# A nanobody against a bacterial histidine kinase, substitution by substitution

The surface this nanobody covers on its target, a bacterial histidine kinase, combines strands bearing tryptophans and aliphatic side chains with neighbouring loops and short stretches of helix.

Target sequence: MGCERSHPIFFVLYPLVSLHPIHELLMPHPYHLIVEGNPALIYATRGGSPQKILPILTPFLEKFWRERETFGEYADTPECLVAQLTVRFGFETAEDDFSNIRVGVRFHPEAQYLYWIGLNKDVQVWVPEESYRENPELGLKGCRQWSSS

Starting nanobody: EVQLLESGGGEVQPGGSLRLSCAASGFTLSSSAMSWYRQAPGKQREWVSTIYSGSYTTYAESVKGRFTISRDNAKNTLYLQMSSLRAEDTAVYYCAKSEYPLRYPYSVDYPDYWGQGTLVTVKP

Structure prediction before any mutation:
């Protein structure tokens, strides 16, 4: 349950106007964002379904890559991308000030989706299997790749 | 099927240079993170360098400034340019690929595919 928020009021007022905030509070989907070439892991405790994340992530990355190519800025690209993702997903998508997102170096066993962001602009979605939940340090080796098709 | 074939090894004087090649088939090189490893006699295989998808590269501390990893996407070939070679660089060199995308060269991202290796000998 989204226990730190007054969620019953949202159910009465928001089902017809906005489903996303209420759905995220009732159906948390913890997730990781992972950037190739950087050991930092972004972890968020809710809102991580592909239907929610990909419409935000895809246009964000398209803009990021266009700007890097336009200005010829290639140094520290994994570090820059992690920083910008932290702002975009921790600041602009959180209900509370910075409460949703963490940055660390460990995989969380509760993650339900891991978003892999390649430096070749590829985006892959991974779903943990039982081996990941038993031993999260397996990372992607404990997951299967997700496909919408 | 994934196949990796190293070449370019040989004997070299201290301070000399060699360029190793790894011909790849069965996958698109530019969409994968690729690594070089080496194994000296009696030692564990050790990571040397990784080139990630795109142009980002990383190096073991022992080779920084002396080795350069690169690739030619048109030829689907990985390279390791080695310069200022030392006796400690004597090893069998392997190119390697993980079945899973690599985040960084951690032990849990150990490569799944290996070439046969090419021997580099730096003379005393």
């Amino acid at each position: 349950m989204g226990c730190e928020r007054s969620h019953p009021i949202f159910f009465v007022l928001y089902p017809l106007v906005s489903l996303h905030p209420i759905h995220e509070l009732l159906m948390p989907h913890p997730y990781h964002l992972i950037v190739e070439g950087n050991p930092a892991l972004i972890y968020a405790t809710r809102g991580g379904s592909p239907q929610k994340i990909l419409p935000i992530l895809t246009p964000f990355l398209e803009k990021f890559w266009r700007e890097r190519e336009t200005f010829g800025e290639y140094a520290d690209t994994p570090e820059c991308l992690v920083a910008q993702l932290t702002v975009r997903f921790g600041f602009e998508t959180a209900e509370d000030d910075f409460s949703n997102i963490r940055v660390g170096v460990r995989f969380h066993p509760e993650a339900q989706y891991l978003y892999w962001i390649g430096l070749n602009k590829d985006v892959q979605v991974w779903v943990p299997e039982e081996s990941y939940r038993e031993n999260p340090e397996l990372g992607l080796k404990g997951c299967r790749q997700w496909s919408s098709s | 099927e994934v196949q990796l074939l190293e070449s370019g090894g040989g004997e070299v004087q201290p301070g000399g240079s060699l360029r190793l090649s790894c011909a790849a088939s069965g996958f698109t090189l530019s969409s994968s993170a690729m690594s070089w490893y080496r194994q000296a006699p009696g030692k564990q295989r050790e990571w040397v360098s990784t080139i990630y998808s795109g142009s980002y590269t990383t190096y073991a501390e022992s080779v920084k400034g002396r080795f350069t990893i690169s690739r030619d996407n048109a030829k689907n070939t990985l390279y390791l340019q080695m310069s200022s070679l030392r006796a400690e660089d004597t090893a069998v060199y392997y190119c390697a690929k993980s079945e899973y995308p690599l985040r960084y060269p951690y032990s849990v991202d150990y490569p799944d595919y290996w070439g046969q290796g090419t021997l580099v000998t730096v003379k005393p």

All structures and binding outcomes here come from computation, and none has been measured. Numbering runs sequentially along each chain, without an antibody scheme. Each variant is built on, and compared with, the best design so far, called the reference.

## CDR3 and CDR1

Y100→W enlarges a CDR3 tyrosine that rests against target W126 and K141. In silico, this should leave affinity about the same, so Y100 stays. The tryptophan also reaches target W116 and L140, but the extra contact brings no evident benefit.

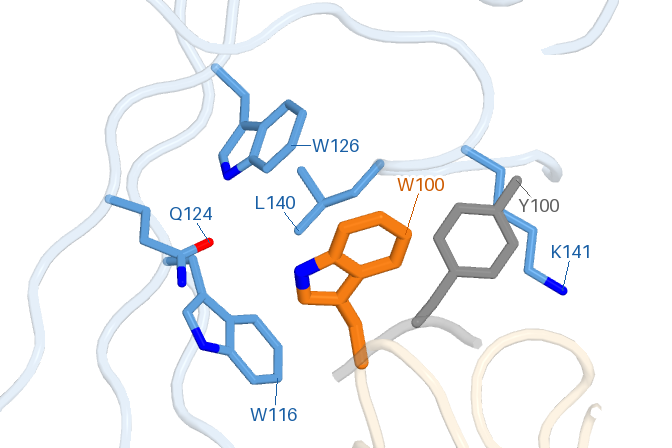
Y100→W, with the old binder laid onto the new pose, shows the old side chain in gray, the new in orange, and target residues including W116, W126, L140 and K141 in blue. Here and below, any dashes link polar atoms that lie close in one sampled model; the discussion ignores those that don't recur across predictions.

S31→D puts a charge on a CDR1 position that only grazes target N120. Set against the reference, its predicted binding is indistinguishable, and S31 is kept. The aspartate finds no steady partner, which suggests a peripheral position, although binder R103 gains contact with target F107.

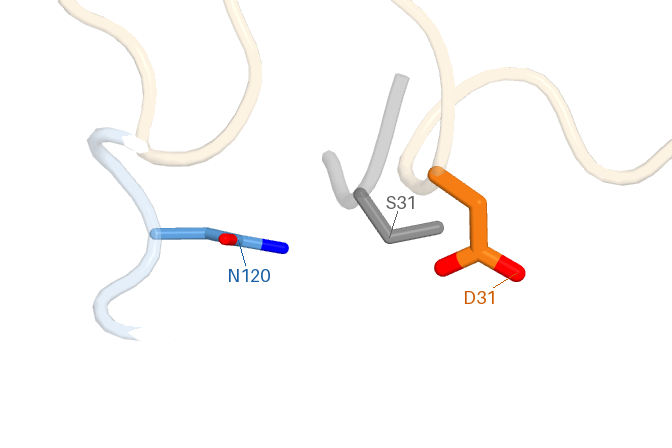
S31→D beside target N120.

Y104→V shrinks a CDR3 tyrosine that brushes target P39. The variant's predicted affinity increases, and it becomes the reference. Valine settles against target N38 and P39, while binder L102 gains a backbone hydrogen bond to target W116 and binder R103 meets target F107. A compact, branched side chain probably lets CDR3 sit closer to this target loop.

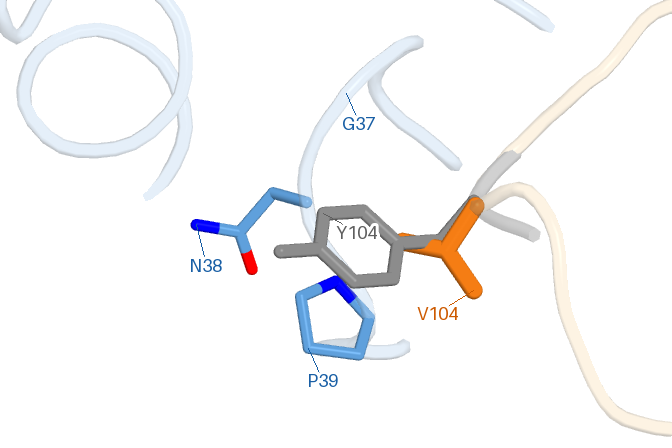
Y104→V with target G37, N38 and P39.

## CDR2 and CDR3 around the target's E36–P39 loop

Y52→V removes a CDR2 ring lying against target E36, G37 and L119. Predicted binding goes down sharply, so Y52 stays. The variant cannot be placed reliably on the target. Glycine leaves the target backbone accessible to a flat ring, and valine is probably too short to cover it.

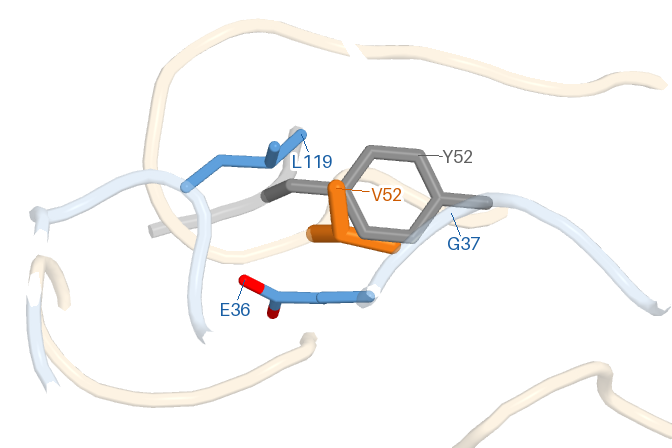
Y52→V with target E36, G37 and L119.

R103→P replaces a CDR3 arginine that contacts target I34, P39, L41 and F107, hydrogen-bonds to the P39 backbone, and pairs backbone to backbone with G37. By computation, this should lower affinity, and the reference stands. Of those interactions only the G37 bond survives, and binder L102 loses its bond to target W116. In this background, proline apparently offers too little in return.

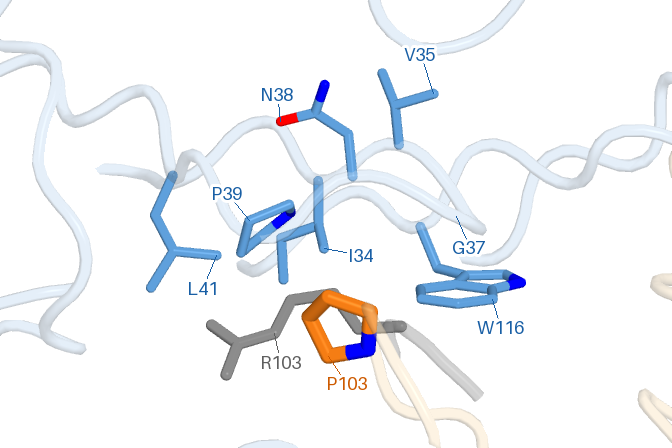
R103→P among target I34, G37, P39, L41 and W116.

Y56→V + R103→G removes that same arginine along with a CDR2 tyrosine that lies against target A75, P78 and L119 and hydrogen-bonds to the A75 backbone. Modelled binding is far inferior to the reference's, and neither substitution is kept. No dependable bound arrangement emerges. Lost packing and a floppier CDR3 could both contribute, but their effects cannot be separated.

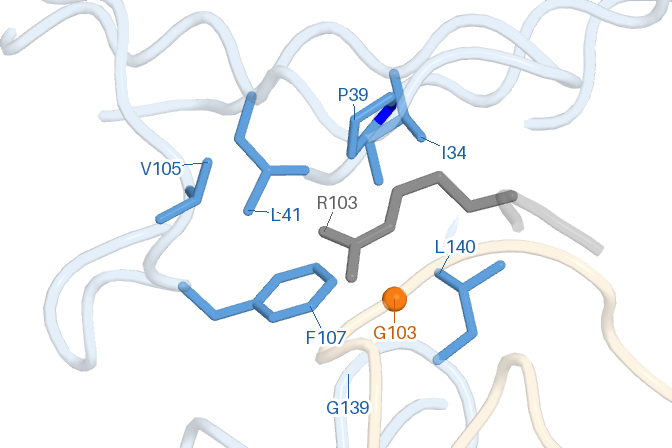
R103→G, with the variant laid onto the earlier design's pose, near target I34, P39, L41 and F107.

Y52→H offers target E36, G37 and L119 a smaller, more polar ring in place of tyrosine. Computed affinity decreases greatly, and the variant is dropped. Histidine still meets E36 and L119 but misses G37. Binder L102 also loses its bond to target W116, and binder V104 its contact with target N38, so the tyrosine may help seat CDR3 as well.

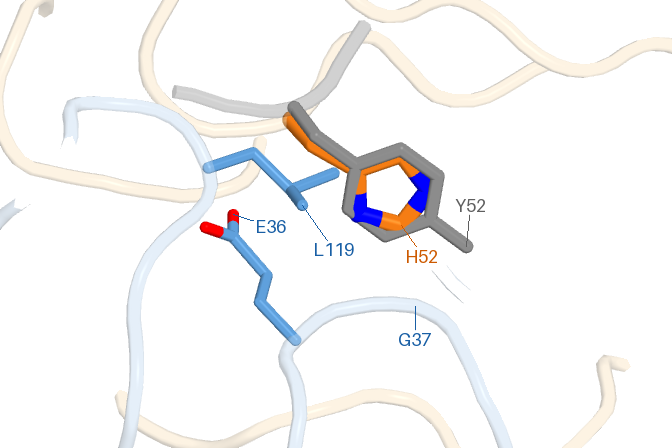
Y52→H with target E36, G37 and L119.

Y52→N + P101→F changes that tyrosine together with a CDR3 proline nestled against target W116, W126 and L140. Expected binding falls steeply, leaving the reference unchanged. The complex is too uncertain for its contacts to be read. Plausibly asparagine covers too little surface while phenylalanine needs too much room, though this pair cannot tell us which matters.

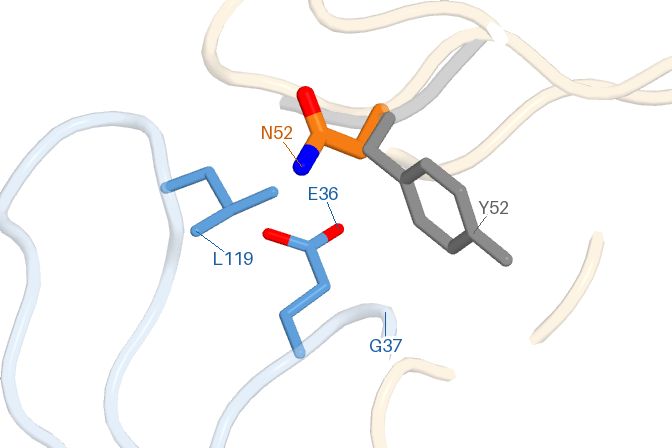
Y52→N, with the variant laid onto the earlier design's pose, beside target E36, G37 and L119.

## Polar contacts at target E36, N120 and K141

S53→Y enlarges a CDR2 serine tucked against target N120. The serine hydrogen-bonds to target E36 and N120 and to the backbone of L119 and N120, and its own backbone also bonds to E36. In silico, the substitution should lower affinity severely, so S53 stays. No convincing placement is found, probably because tyrosine cannot fit where the small hydroxyl makes its bonds.

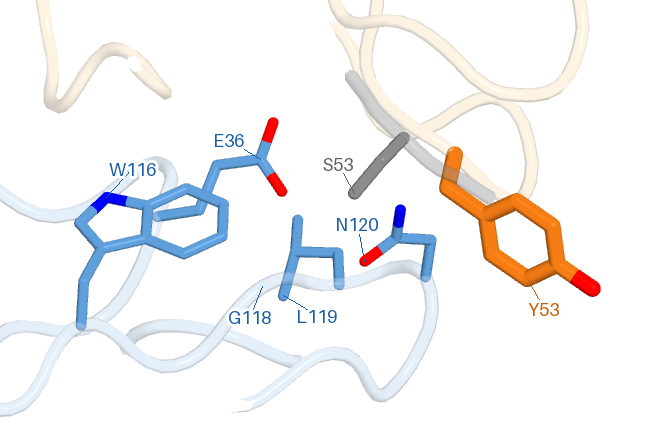
S53→Y with target E36, G118, L119 and N120.

S98→G + D112→R alters two CDR3 residues near target K141: the serine skims it, and the aspartate forms a salt bridge with it. Against the reference, predicted binding is much weaker, and both substitutions are discarded. The binding geometry is unresolved. Arginine would be expected to repel the lysine, but glycine may also loosen the loop.

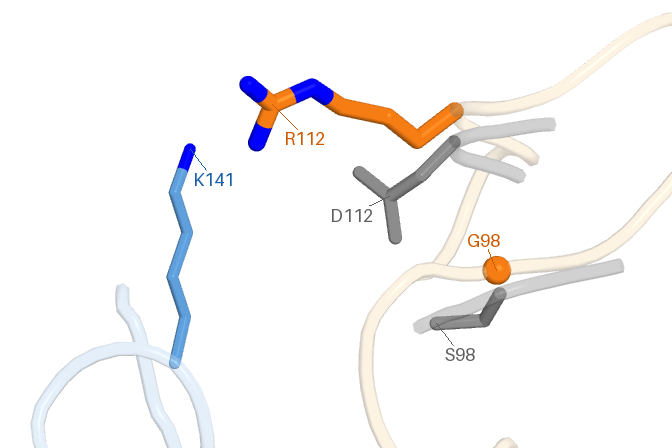
S98→G + D112→R near target K141.

## CDR3 near target W116, and the flanking contacts

L102→I moves the side-chain branch of a CDR3 residue whose backbone hydrogen-bonds to target W116. Modelled affinity increases, making this the reference, now with I102 and V104. The same bond remains, so the contacts do not explain the gain. Branching nearer the backbone might favor the bound loop shape.

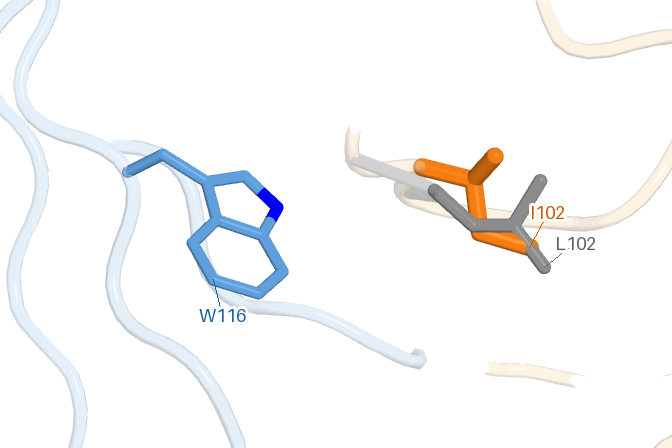
L102→I beside target W116.

S53→L + Y106→I replaces the serine bonded to target E36, L119 and N120, plus a CDR3 tyrosine now only glancing off target P39. Predicted binding goes far down, and neither is carried forward. The variant has no trustworthy position on the target. Leucine cannot supply serine's side-chain hydrogen bonds, which fits the S53→Y result, but Y106→I is not tested alone.

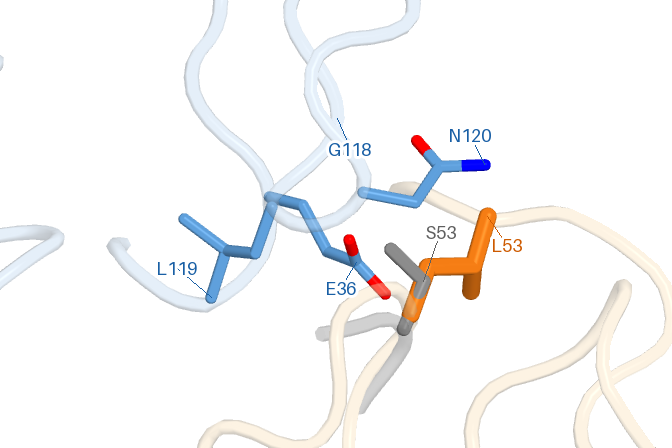
S53→L with target E36, G118, L119 and N120.

Y110→D puts an acid in place of a CDR3 tyrosine in marginal contact with target K141. The calculation says affinity should fall, so the reference holds. Aspartate stays just as marginal and forms no salt bridge. Binder R103 gains contact with target N38, while binder I102 loses its bond to target W116, suggesting an indirect effect through loop shape.

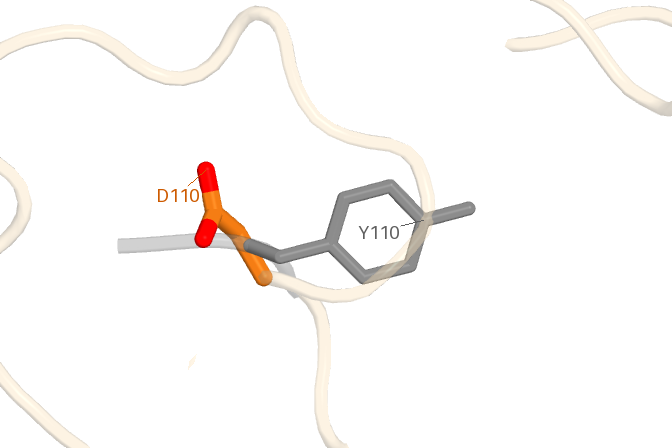
Y110→D, with no target residue close enough to be drawn.

Y56→N + Y110→V changes that same tyrosine and the CDR2 tyrosine currently resting on target P78 and L119. Computed binding is greatly inferior to the reference's, and the pair is set aside. Asparagine keeps L119 but loses P78, valine only grazes target K141, and binder V104 picks up target G37. Losing the ring against proline is a plausible cost, though neither substitution is isolated.

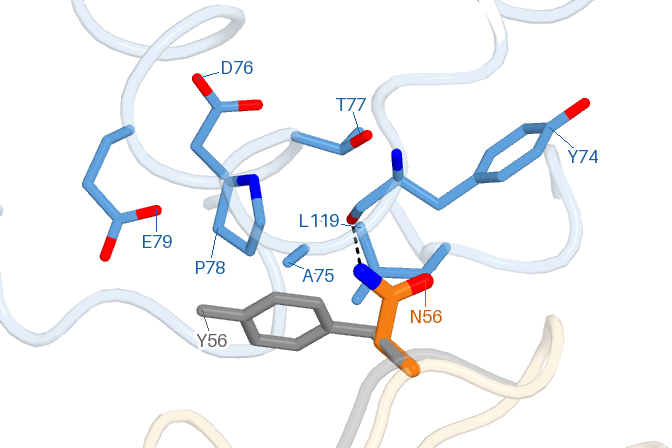
Y56→N with target A75, P78, E79 and L119.

## CDR3 over the target's strands

R103→P is now made with I102 present. The arginine again contacts target I34, P39, L41 and F107 and bonds to the G37 and P39 backbones. Predicted affinity is roughly maintained, and the reference is unchanged. Proline keeps the G37 bond and, this time, contact with I34. Binder V104 gains target G37, while binder I102 loses its bond to target W116. The better packing may be why proline costs less here than beside L102.

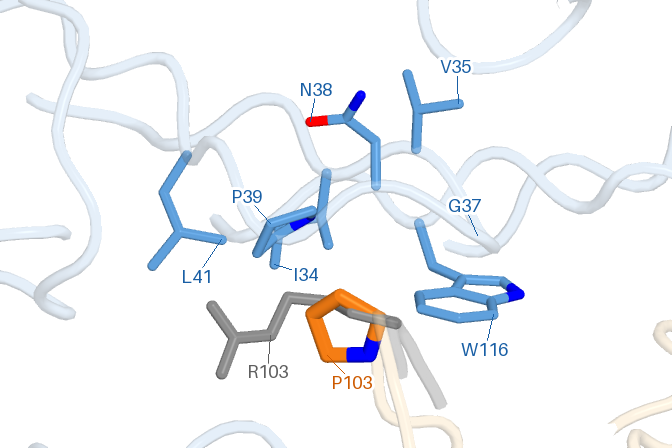
R103→P with target I34, G37, P39, L41 and W116.

R103→P + Y110→D replaces both that arginine, with the same contacts, and the tyrosine at the edge of target K141. Predicted binding goes up, and this variant becomes the reference. Proline now lies against target W116 as well as I34 and keeps the G37 bond, while binder V104 also gains G37. Binder D110 has no steady target contact, I102 loses its bond to target W116, and binder D112 loses its salt bridge to target K141.

On this same background, one substitution alone is neutral and the other unfavorable, so the gain belongs to the combination. Perhaps together they favor a loop shape that brings proline onto the tryptophan.

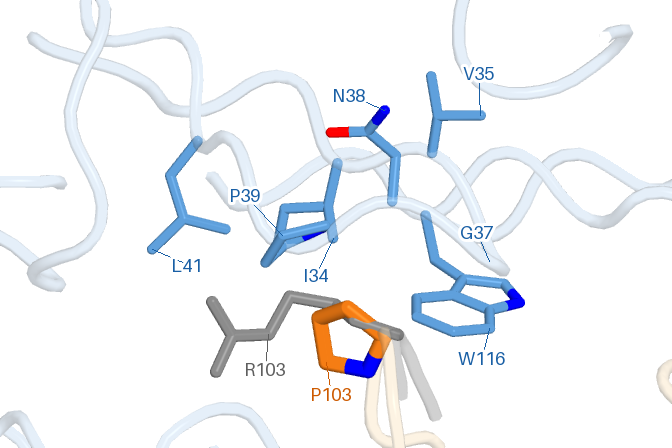
R103→P in the double variant, with target I34, G37, P39 and W116.

P101→F, on its own, replaces the proline held against target W116, W126 and L140. In silico, it should lower affinity drastically, so P101 stays. No reliable complex is obtained. The compact proline probably both fits between the tryptophans and constrains CDR3 in a way phenylalanine cannot.

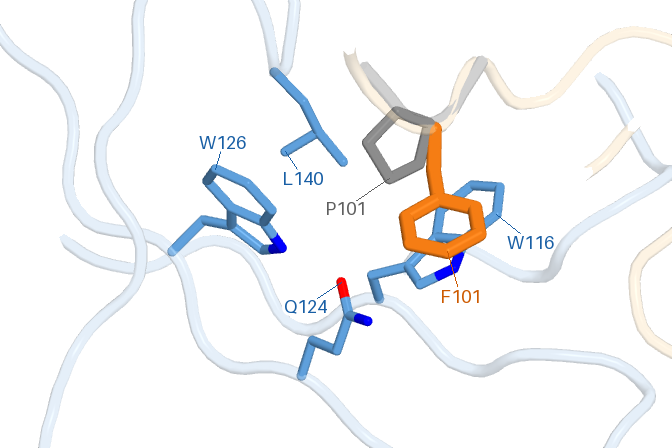
P101→F with target W116, Q124, W126 and L140.

## The whole interface

The best design carries L102→I + R103→P + Y104→V + Y110→D. Its predicted binding is far better than the starting nanobody's, and its interface is modelled with confidence.

Final sequence: EVQLLESGGGEVQPGGSLRLSCAASGFTLSSSAMSWYRQAPGKQREWVSTIYSGSYTTYAESVKGRFTISRDNAKNTLYLQMSSLRAEDTAVYYCAKSEYPIPVPYSVDDPDYWGQGTLVTVKP

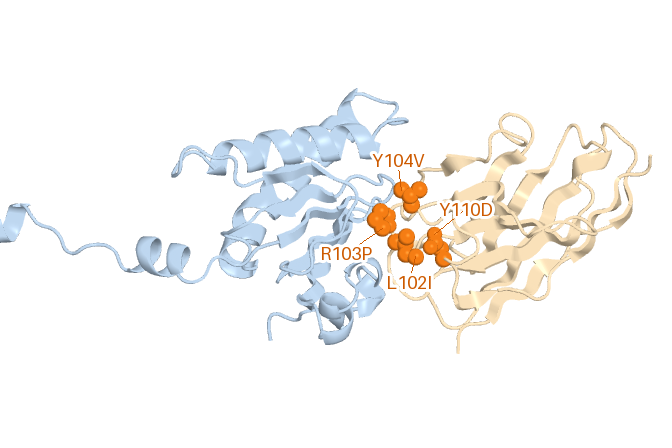
The final complex, with the target pale blue, the binder pale orange, and side chains that differ from the start as orange spheres.

In the binder's CDR2, the predictions favor tyrosine at 52 over target E36, G37 and L119, and a small hydrogen-bonding serine at 53 beside target E36 and N120. They also favor tyrosine at 56 against target P78, although that evidence comes only from paired substitutions.

In CDR3, they favor an aromatic residue at 100, where tyrosine and tryptophan do about equally well, followed by a compact nonpolar run. Binder P101 sits against the target tryptophans, I102 follows it, P103 meets target I34 and W116 while bonding to G37, and binder V104 covers target G37 to P39. Proline at binder position 103 pays off only together with D110.

The changes to avoid are shrinking the CDR2 tyrosines, adding bulk at binder positions 53 or 101, and combining charge reversal at 112 with glycine at 98. Overall, the predictions favor close fit on this surface over sheer side-chain size.